Engineer: The target is the accessory Sec system protein Asp3 from Lachnospiraceae.

Target sequence: MTGEKWTIYWNEYSSDTYLYGSEIWYHGKTDVEFQNMLMPPGTVIKQWHSKTNYQAQRIEPALPMIDGESEYRVTVAIDCQEGEAWMVRLLFFDKYDVEAGSVIIREGVSVFQCPLKTYSYRMQLINGGMTRFHFHSIVIEEIEYEPEVEEETKRRWWKRKSGKKKASGKLDDKKSEKGMNPGKKDCK

Starting minibinder: DEEAIRRLRRALMKEARKHPGNQEIPNLILDFRDKFYEFMLDPNDRGVARELYRIAERLRRAMRRDEKAMRLIEEIMRILRRYLQ

The predicted pose of the binder on its target:
């Protein structure tokens, strides 16, 4: 199986980096050392975007365009101390910039399905209890998938999201048909 | 026809990634995807089919300098013409 693969590096633009009380050493493109003894768990340390105002900023988006018809494998290369943790959160947005879903990744290799109505997304590195770590890369890989099973699942999801059912109030459960990827599945 | 259009749209998405600074292109491809799902629910709805075709026309204009994209879009439009009549 072959699909496109993108390697996401730290990059040096600080507007998306938590800088208060932080020390950062740029040992190279693939090794950025970060230390902050004061940041609480849950702090967003770094954020990457799938879209930018390229014409005004002349900066290409750090994240690749992804498609709700595909699954993606994420490989996170971060070195931290024993007992410390990180989380990687993906936030997905629809055409109107309304949040369409989220995924939290806590393992070095995880698989997620992009929400079907996604137009853009952000990727966030979240402090899970680290004070010092080395960031190397995050790799996103598109998985070519068997269409029969996934197509039927996507059609059922799409029909439910078309949602002309109006019973009173919000009656939809909080789970999609496929659910959020558990983040622990291997590529199939 | 459904599988063919879906396959062509996926190929078009791969071509669009060559133009990362132009947000219009990915938005149009995603608009096409959303309308295509609506089309699949009722392919005989000429209004939906015409909207889908209009999105393809906008993609053709936006990607006119990409020869491979032009071939993909024109094949999509060729297929869709059957539903406009």
């Amino acid at each position: 199986m072959t699909g496109e693969k993108w390697t996401i590096y730290w990059n040096e633009y600080s507007s998306d980096t938590y800088l208060y009380g932080s020390e950062i050493w740029y040992h190279g493109k693939t090794d950025v050392e970060f230390q902050n003894m004061l940041m609480p768990p849950g702090t967003v340390i770094k954020q990457w975007h799938s879209k930018t105002n390229y014409q005004a900023q002349r900066i290409e988006p750090a994240l690749p365009m992804i498609d709700g018809e595909s699954e993606y494998r994420v490989t996170v290369a971060i070195d931290c101390q024993e007992g410390e943790a990180w989380m990687v959160r993906l936030l997905f947005f629809d055409k109107y910039d309304v949040e369409a879903g989220s995924v939290i990744i806590r393992e070095g290799v995880s698989v997620f399905q992009c929400p079907l109505k996604t137009y853009s997304y952000r990727m966030q590195l979240i402090n899970g209890g680290m004070t010092r770590f080395h960031f190397h890369s995050i790799v996103i890989e598109e998985i070519e998938y068997e269409p029969e099973v996934e197509e039927e699942t996507k059609r059922r999801w799409w029909k439910r999201k078309s949602g002309k059912k109006k019973a009173s109030g919000k009656l939809d459960d909080k789970k999609s048909e496929k659910g959020m990827n558990p983040g622990k599945k291997d590529c199939k | 026809d459904e599988e063919a259009i879906r396959r062509l749209r996926r190929a078009l998405m791969k071509e669009a990634r060559k133009h990362p600074g132009n947000q219009e292109i990915p938005n149009l491809i995603l608009d096409f995807r959303d309308k295509f799902y609506e089309f699949m629910l009722d392919p005989n709805d000429r209004g939906v089919a015409r909207e889908l075709y209009r999105i393809a026309e906008r993609l053709r204009r936006a990607m006119r300098r990409d020869e491979k994209a032009m071939r993909l879009i024109e094949e999509i439009m060729r297929i869709l013409r059957r539903y406009l009549q």

Analyst: Nothing here is measured; every structure and effect on binding is a model's prediction.

Engineer: The first trial mutates the binder's helix 2, L to E at position 30 and D to Q at 31. True or false: predicted binding changes very little.

Analyst: False; it deteriorates sharply, and no reliable bound structure emerges. Originally, L30 and D31 both hydrogen-bond to target Y119, and D31 pairs with target K95. Putting charge against that aromatic ring, or removing it beside the lysine, could be responsible.

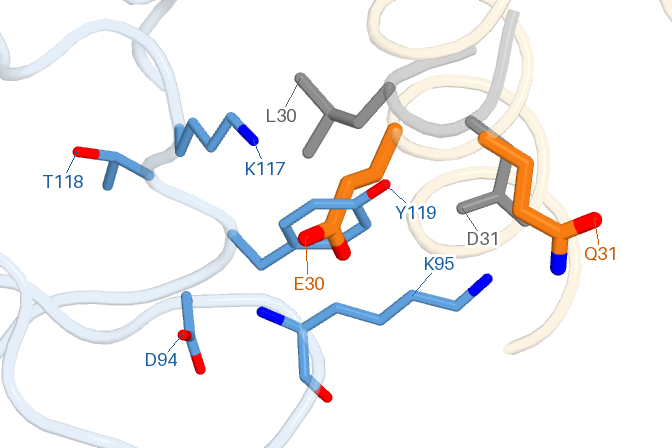
L to E at 30 and D to Q at 31 near target K95 and Y119, with old side chains gray, new ones orange and target residues blue. Dashes in these pictures mark polar contacts in a single prediction; only those that persist from model to model count as bonds in the text.

Engineer: Is a variant with R to K at position 6, P to L at 26, L to K at 30 and Y to V at 37 worth synthesizing if my goal is higher predicted affinity?

Analyst: No, it is predicted to bind far worse and cannot be placed confidently. Binder P26, L30 and Y37 originally rest against target M65, Y119 and E69, respectively. Position 30 again becomes charged, but the mutations cannot be separated.

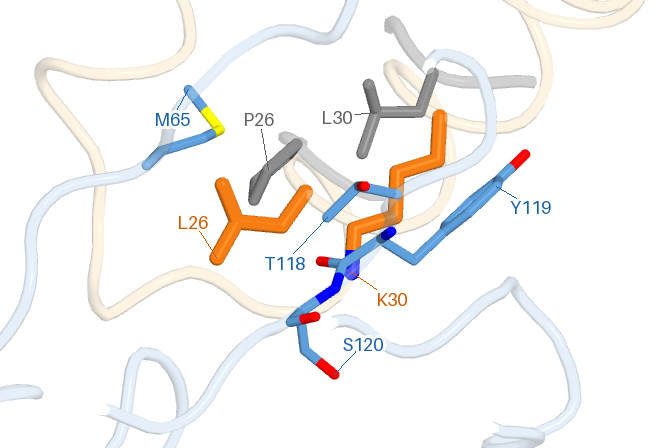
L to K at 30 and P to L at 26 near target M65 and Y119.

Engineer: What do R to K at position 9 and N to Y at 27 do to predicted affinity?

Analyst: They are expected to leave it about the same, so neither is kept. Lysine preserves the salt bridges from helix 1 to target D67 and E69, suggesting positive charge is what matters there. The tyrosine adds contact with target Y119, but binder R10 loses target E69.

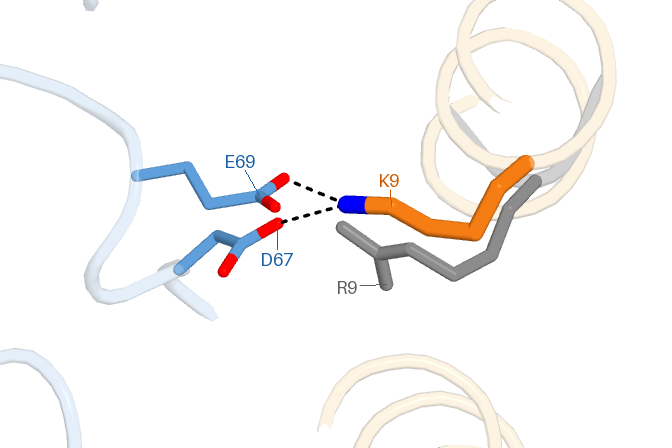
R to K at 9 beside target D67 and E69.

Engineer: Next come E to M at position 3, G to L at 21 and L to N at 30. True or false: modelled binding hardly changes.

Analyst: False; it improves greatly, and this becomes the working design. The loop glycine only grazes target Y54, whereas leucine lies against target R58, I59 and E60, plausibly burying more surface. Binder N30 stays against target Y119 without the old backbone hydrogen bond, and M3 makes no lasting contact. The pose also moves, so no single mutation earns the credit.

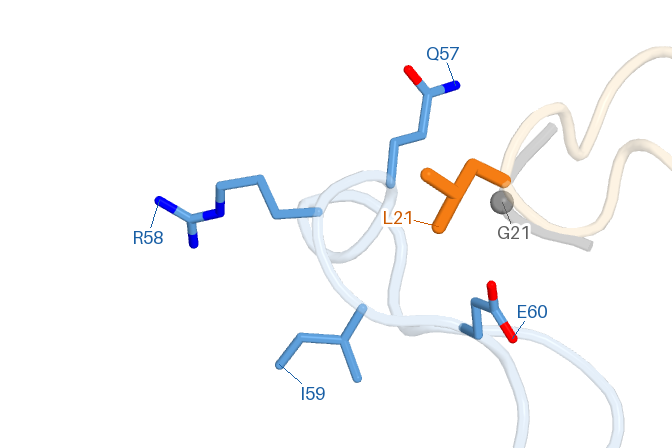
G to L at 21 beside target R58, I59 and E60.

Engineer: Is it worth making A to M at position 4, R to F at 7, M to A at 13 and A to S at 16, all in helix 1?

Analyst: No, predicted binding is far worse than the working design's. Binder M4 and F7 find new contacts around target W157, but alanine cannot reach target M65 as M13 does, and binder R17 slips off it too. Covering that hydrophobic side chain may matter more than the added contacts.

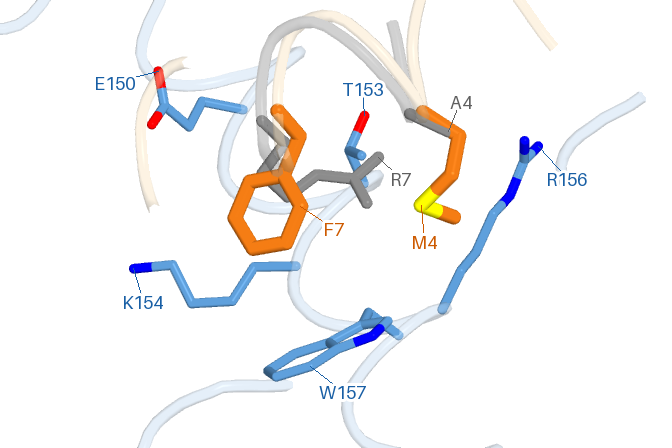
A to M at 4 and R to F at 7 near target T153 and W157.

Engineer: How do R to F at position 9 and L to M at 21 affect computed affinity?

Analyst: They are expected to reduce it greatly. Methionine keeps the leucine's partners, but phenylalanine cannot replace the salt bridge to target D67, and binder R33 loses that aspartate too. The missing charge is the likelier cause.

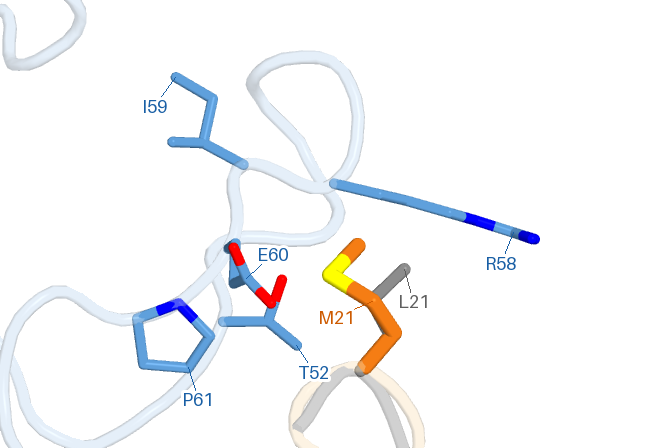
L to M at 21 beside target R58, I59 and E60.

Engineer: Take E to S at position 2 and R to N at 33. True or false: the binding prediction stays much the same.

Analyst: False; it worsens. From helix 2, R33 pairs with target D67 and hydrogen-bonds to the backbone of target L116 and T118. Short, neutral asparagine holds none of these. Position 2 has no stable contact either way, which points to the arginine.

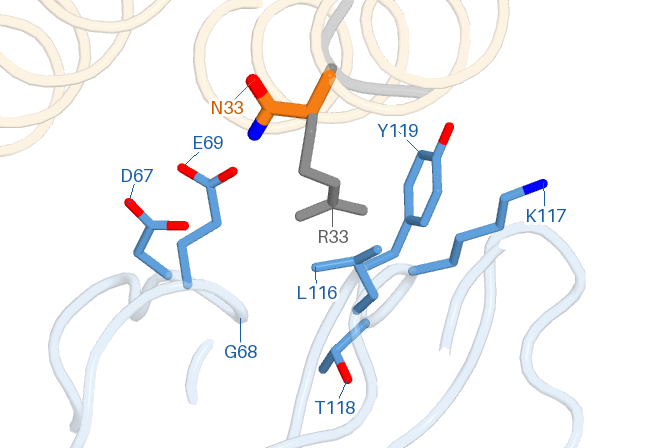
R to N at 33 near target D67, L116 and T118.

Engineer: Would R to N at position 6, L to P at 8 and R to H at 17 merit synthesis?

Analyst: No, that variant is predicted to bind more weakly. Binder R6 and R17 give up salt bridges to target E69 and E4, respectively, although histidine still touches target W6 and M65. Proline may also distort helix 1.

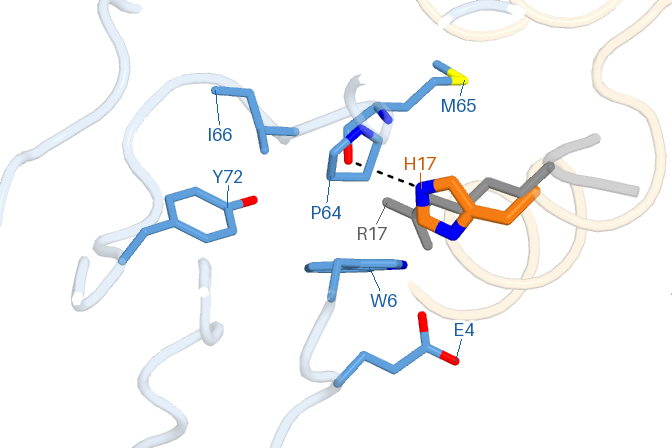
R to H at 17 near target E4, W6 and M65.

Engineer: What happens to modelled affinity with Q to E at position 23 and P to K at 26?

Analyst: It is predicted to rise, and both mutations join the working design. In helix 2, Q23 simply leans on target K51, while glutamate hydrogen-bonds to the side chain and backbone of target T52. Lysine retains the proline's contact with target M65 and donates a hydrogen bond to the backbone of target S50. Together they may anchor this target loop.

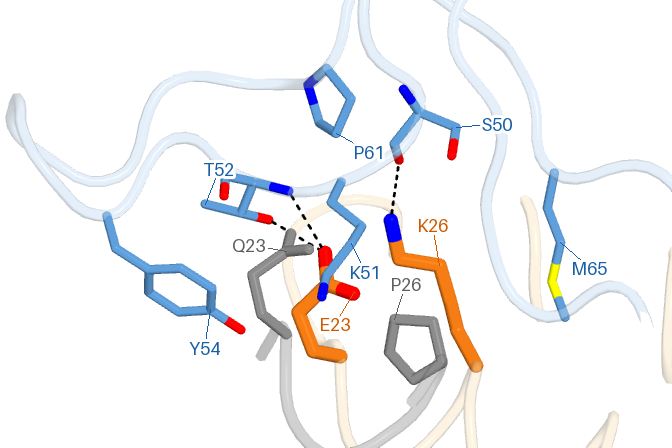
Q to E at 23 and P to K at 26 near target S50, T52 and M65.

Engineer: Now M to L at position 13, E to Q at 23 and K to I at 35. True or false: computed binding changes little.

Analyst: True, so the working design stands. Leucine covers target M65 and D67 as methionine does, and position 35 stays off the interface. Glutamine keeps the hydrogen bonds to target T52, so negative charge seems dispensable at 23.

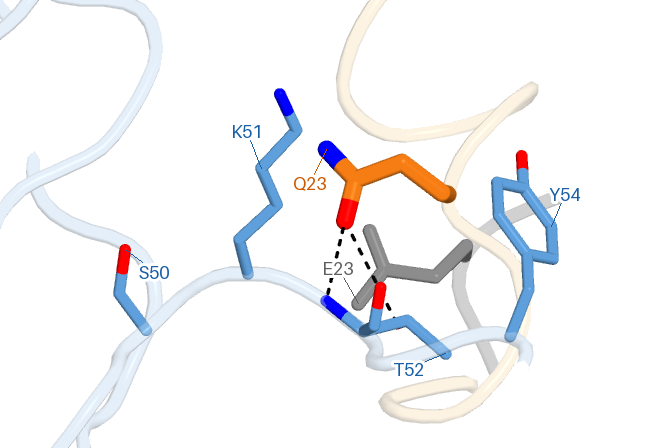
E to Q at 23 beside target K51 and T52.

Engineer: Should I synthesize R to P at position 6 with R to Y at 10?

Analyst: Probably not; predicted binding looks unchanged, so neither carries forward. Binder R10 sits near the like-charged target K154, while tyrosine hydrogen-bonds to target E142 and meets Y145 and P147. Proline trades a salt bridge with target E151 for contact with V149, and binder R33 loses target D67. Gains and losses may cancel.

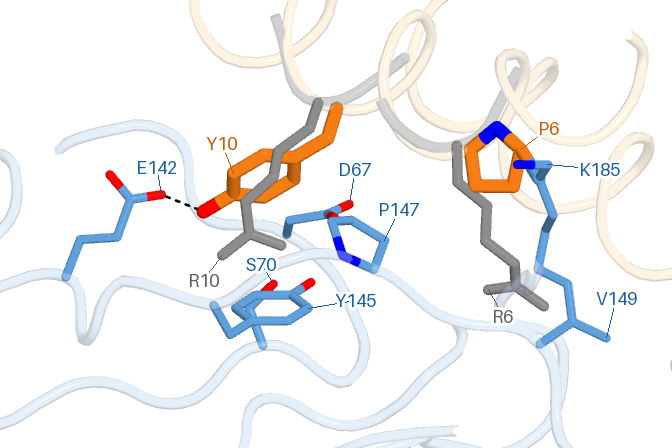
R to Y at 10 and R to P at 6 near target E142, Y145 and V149.

Engineer: What is the expected effect on affinity of R to H at position 10, R to I at 17, P to N at 20 and E to D at 38?

Analyst: A large predicted drop, with no dependable binding geometry. In the working design, R17 bridges to target E4 and E142, and P20 lies against target E60. Isoleucine cannot form salt bridges, making it a suspect, though not the only one.

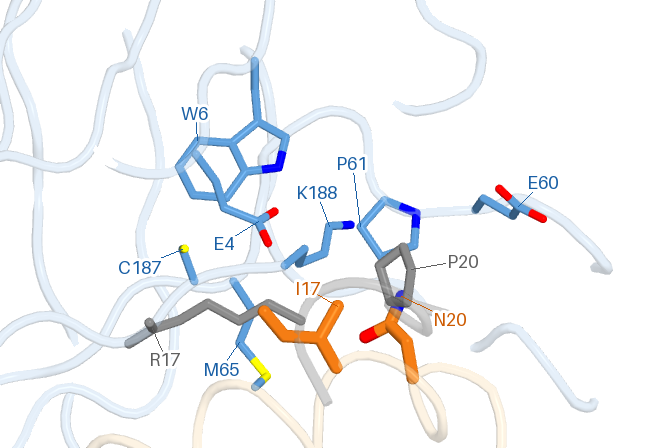
R to I at 17 and P to N at 20 near target E4, W6 and E60.

Engineer: Consider R to P at position 9, L to P at 21, Y to E at 37 and D to E at 42. True or false: modelled binding is about the same.

Analyst: False; it deteriorates greatly, leaving the binder's placement uncertain. The mutations remove the R9 charge facing target D67, the L21 side chain against target R58 and E60, and the Y37 ring against target W158. Any of these losses could contribute.

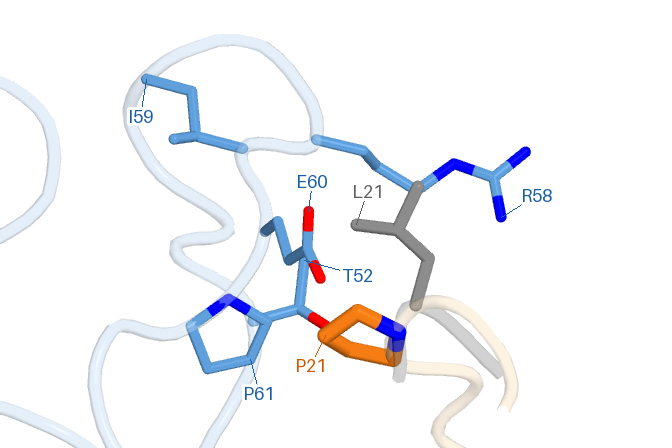
L to P at 21 near target R58 and E60.

Engineer: Is D to N at position 1, R to K at 10, M to L at 13 and R to E at 61 a combination worth making?

Analyst: Yes, likely; predicted binding improves, and all of them enter the working design. Where R10 faces possible repulsion from target K154, lysine pairs with target D67 and hydrogen-bonds to S70. Binder L13 keeps the methionine's partners, and positions 1 and 61 stay clear of the target. The lysine is a plausible contributor, but it is not isolated.

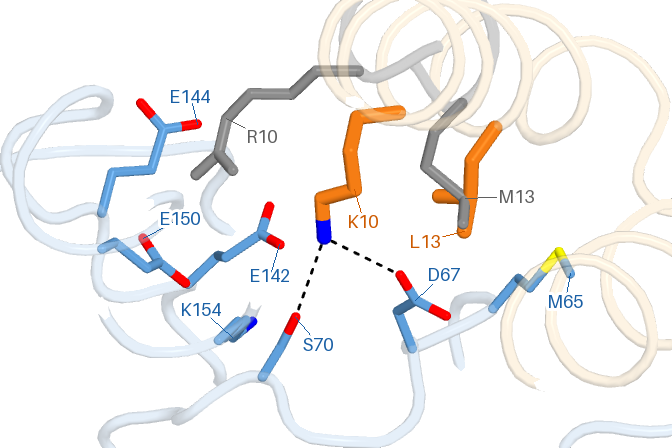
R to K at 10 and M to L at 13 near target M65, D67 and S70.

Engineer: What do K to A at position 10, K to E at 14, R to L at 17 and D to S at 31 do to predicted affinity?

Analyst: They are expected to reduce it sharply, and no convincing complex forms. The new side chains cannot supply the salt bridges to target D67, E4, E142 and K95. Binder E14 might also repel target E4.

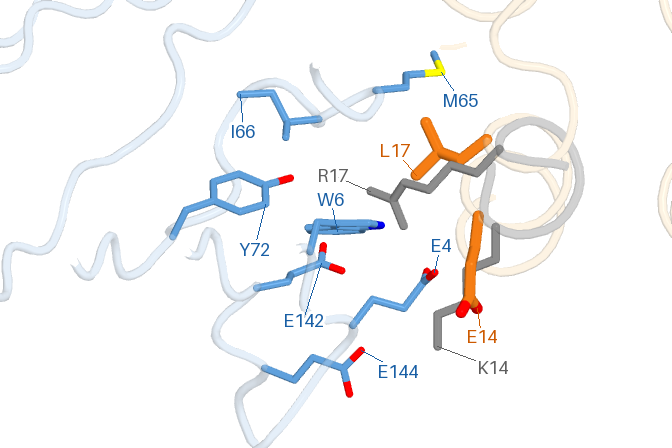
R to L at 17 and K to E at 14 near target E4 and E142.

Engineer: Then R to L at position 6, R to P at 7 and K to H at 26. True or false: these make little difference to predicted binding.

Analyst: False; it weakens. Leucine replaces a charge near target K154 and touches target W158, but histidine loses the lysine's hydrogen bond to target S50. Binder P20 and E23 also release the backbone of target T52. That loosened loop, or proline in helix 1, may explain it.

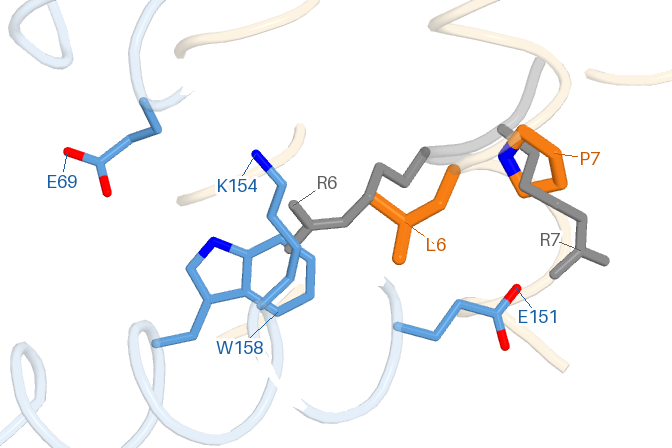
R to L at 6 and R to P at 7 near target K154 and W158.

Engineer: Going by predicted binding, are R to W at position 17, N to W at 30 and F to I at 36 worth ordering?

Analyst: No, the variant is expected to bind far worse. Binder W30 extends from target Y119 to M65, I66 and D67, and position 36 stays out of contact. But W17 merely brushes the target, losing the arginine's salt bridges and its hydrogen bond to the target M65 backbone. Bulk apparently cannot make up for them.

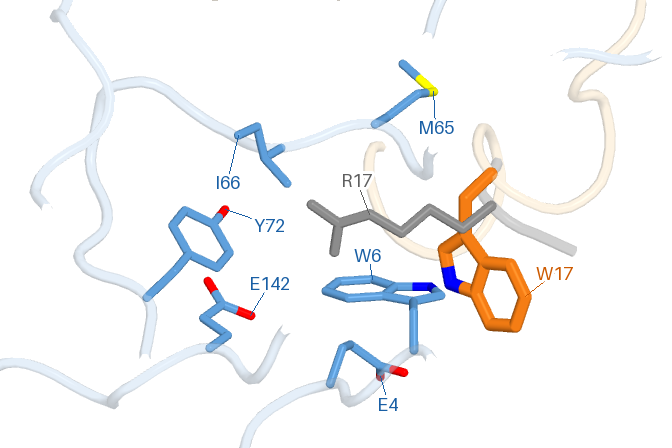
R to W at 17 near target E4, W6, M65 and E142.

Engineer: How does computed affinity respond to K to F at position 14, R to H at 17 and Y to V at 37?

Analyst: The prediction is a steep fall. Phenylalanine gains contact with target T2, G3 and W6, but histidine exchanges the arginine's whole network for contact with target P64. Valine no longer reaches target W158. Both losses probably count.

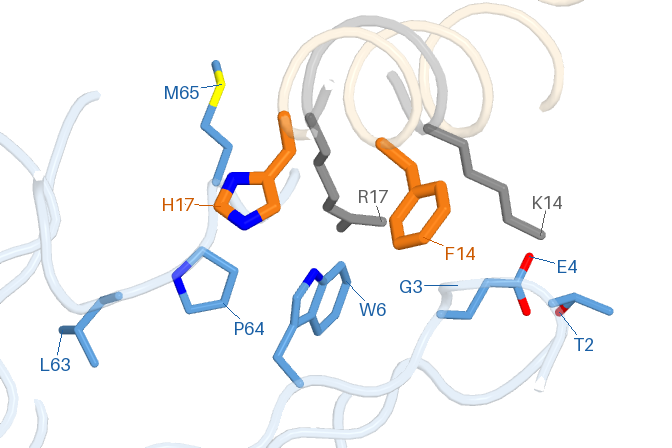
R to H at 17 and K to F at 14 near target E4, W6 and P64.

Engineer: Which design comes out best overall?

Analyst: The working design, with a confidently modelled interface and far better predicted binding than the start. It carries D to N at position 1, E to M at 3, R to K at 10, M to L at 13, G to L at 21, Q to E at 23, P to K at 26, L to N at 30 and R to E at 61.

Final sequence: NEMAIRRLRKALLKEARKHPLNEEIKNLINDFRDKFYEFMLDPNDRGVARELYRIAERLREAMRRDEKAMRLIEEIMRILRRYLQ

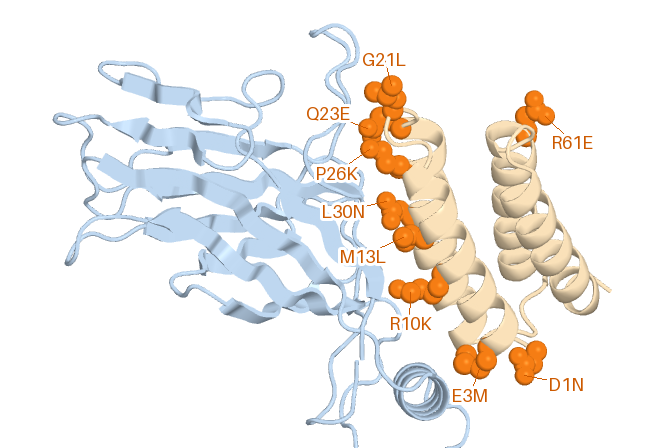
The final complex, with the target pale blue, the binder pale orange and side chains that differ from the start as orange spheres.

Engineer: What does this target want from a binder?

Analyst: The predictions favor positive side chains at binder positions 9, 10 and 33 around target D67, and arginine at 17 to reach target E4 and E142. They favor methionine or leucine at 13 over target M65, and leucine at 21 against target E60. The target's S50 to T52 loop suits glutamate or glutamine at 23 and lysine at 26. Asparagine at 30 and aspartates at 31 and 34 engage target Y119, with D31 also holding target K95, while tyrosine at 37 meets target W158.

They disfavor replacing R17, D31, R33 or Y37, removing the charge at 9, or adding one at 30, and extra hydrophobic contact does not rescue variants that lose established interactions. Because the mutations come in groups, each preference for a single position remains an inference.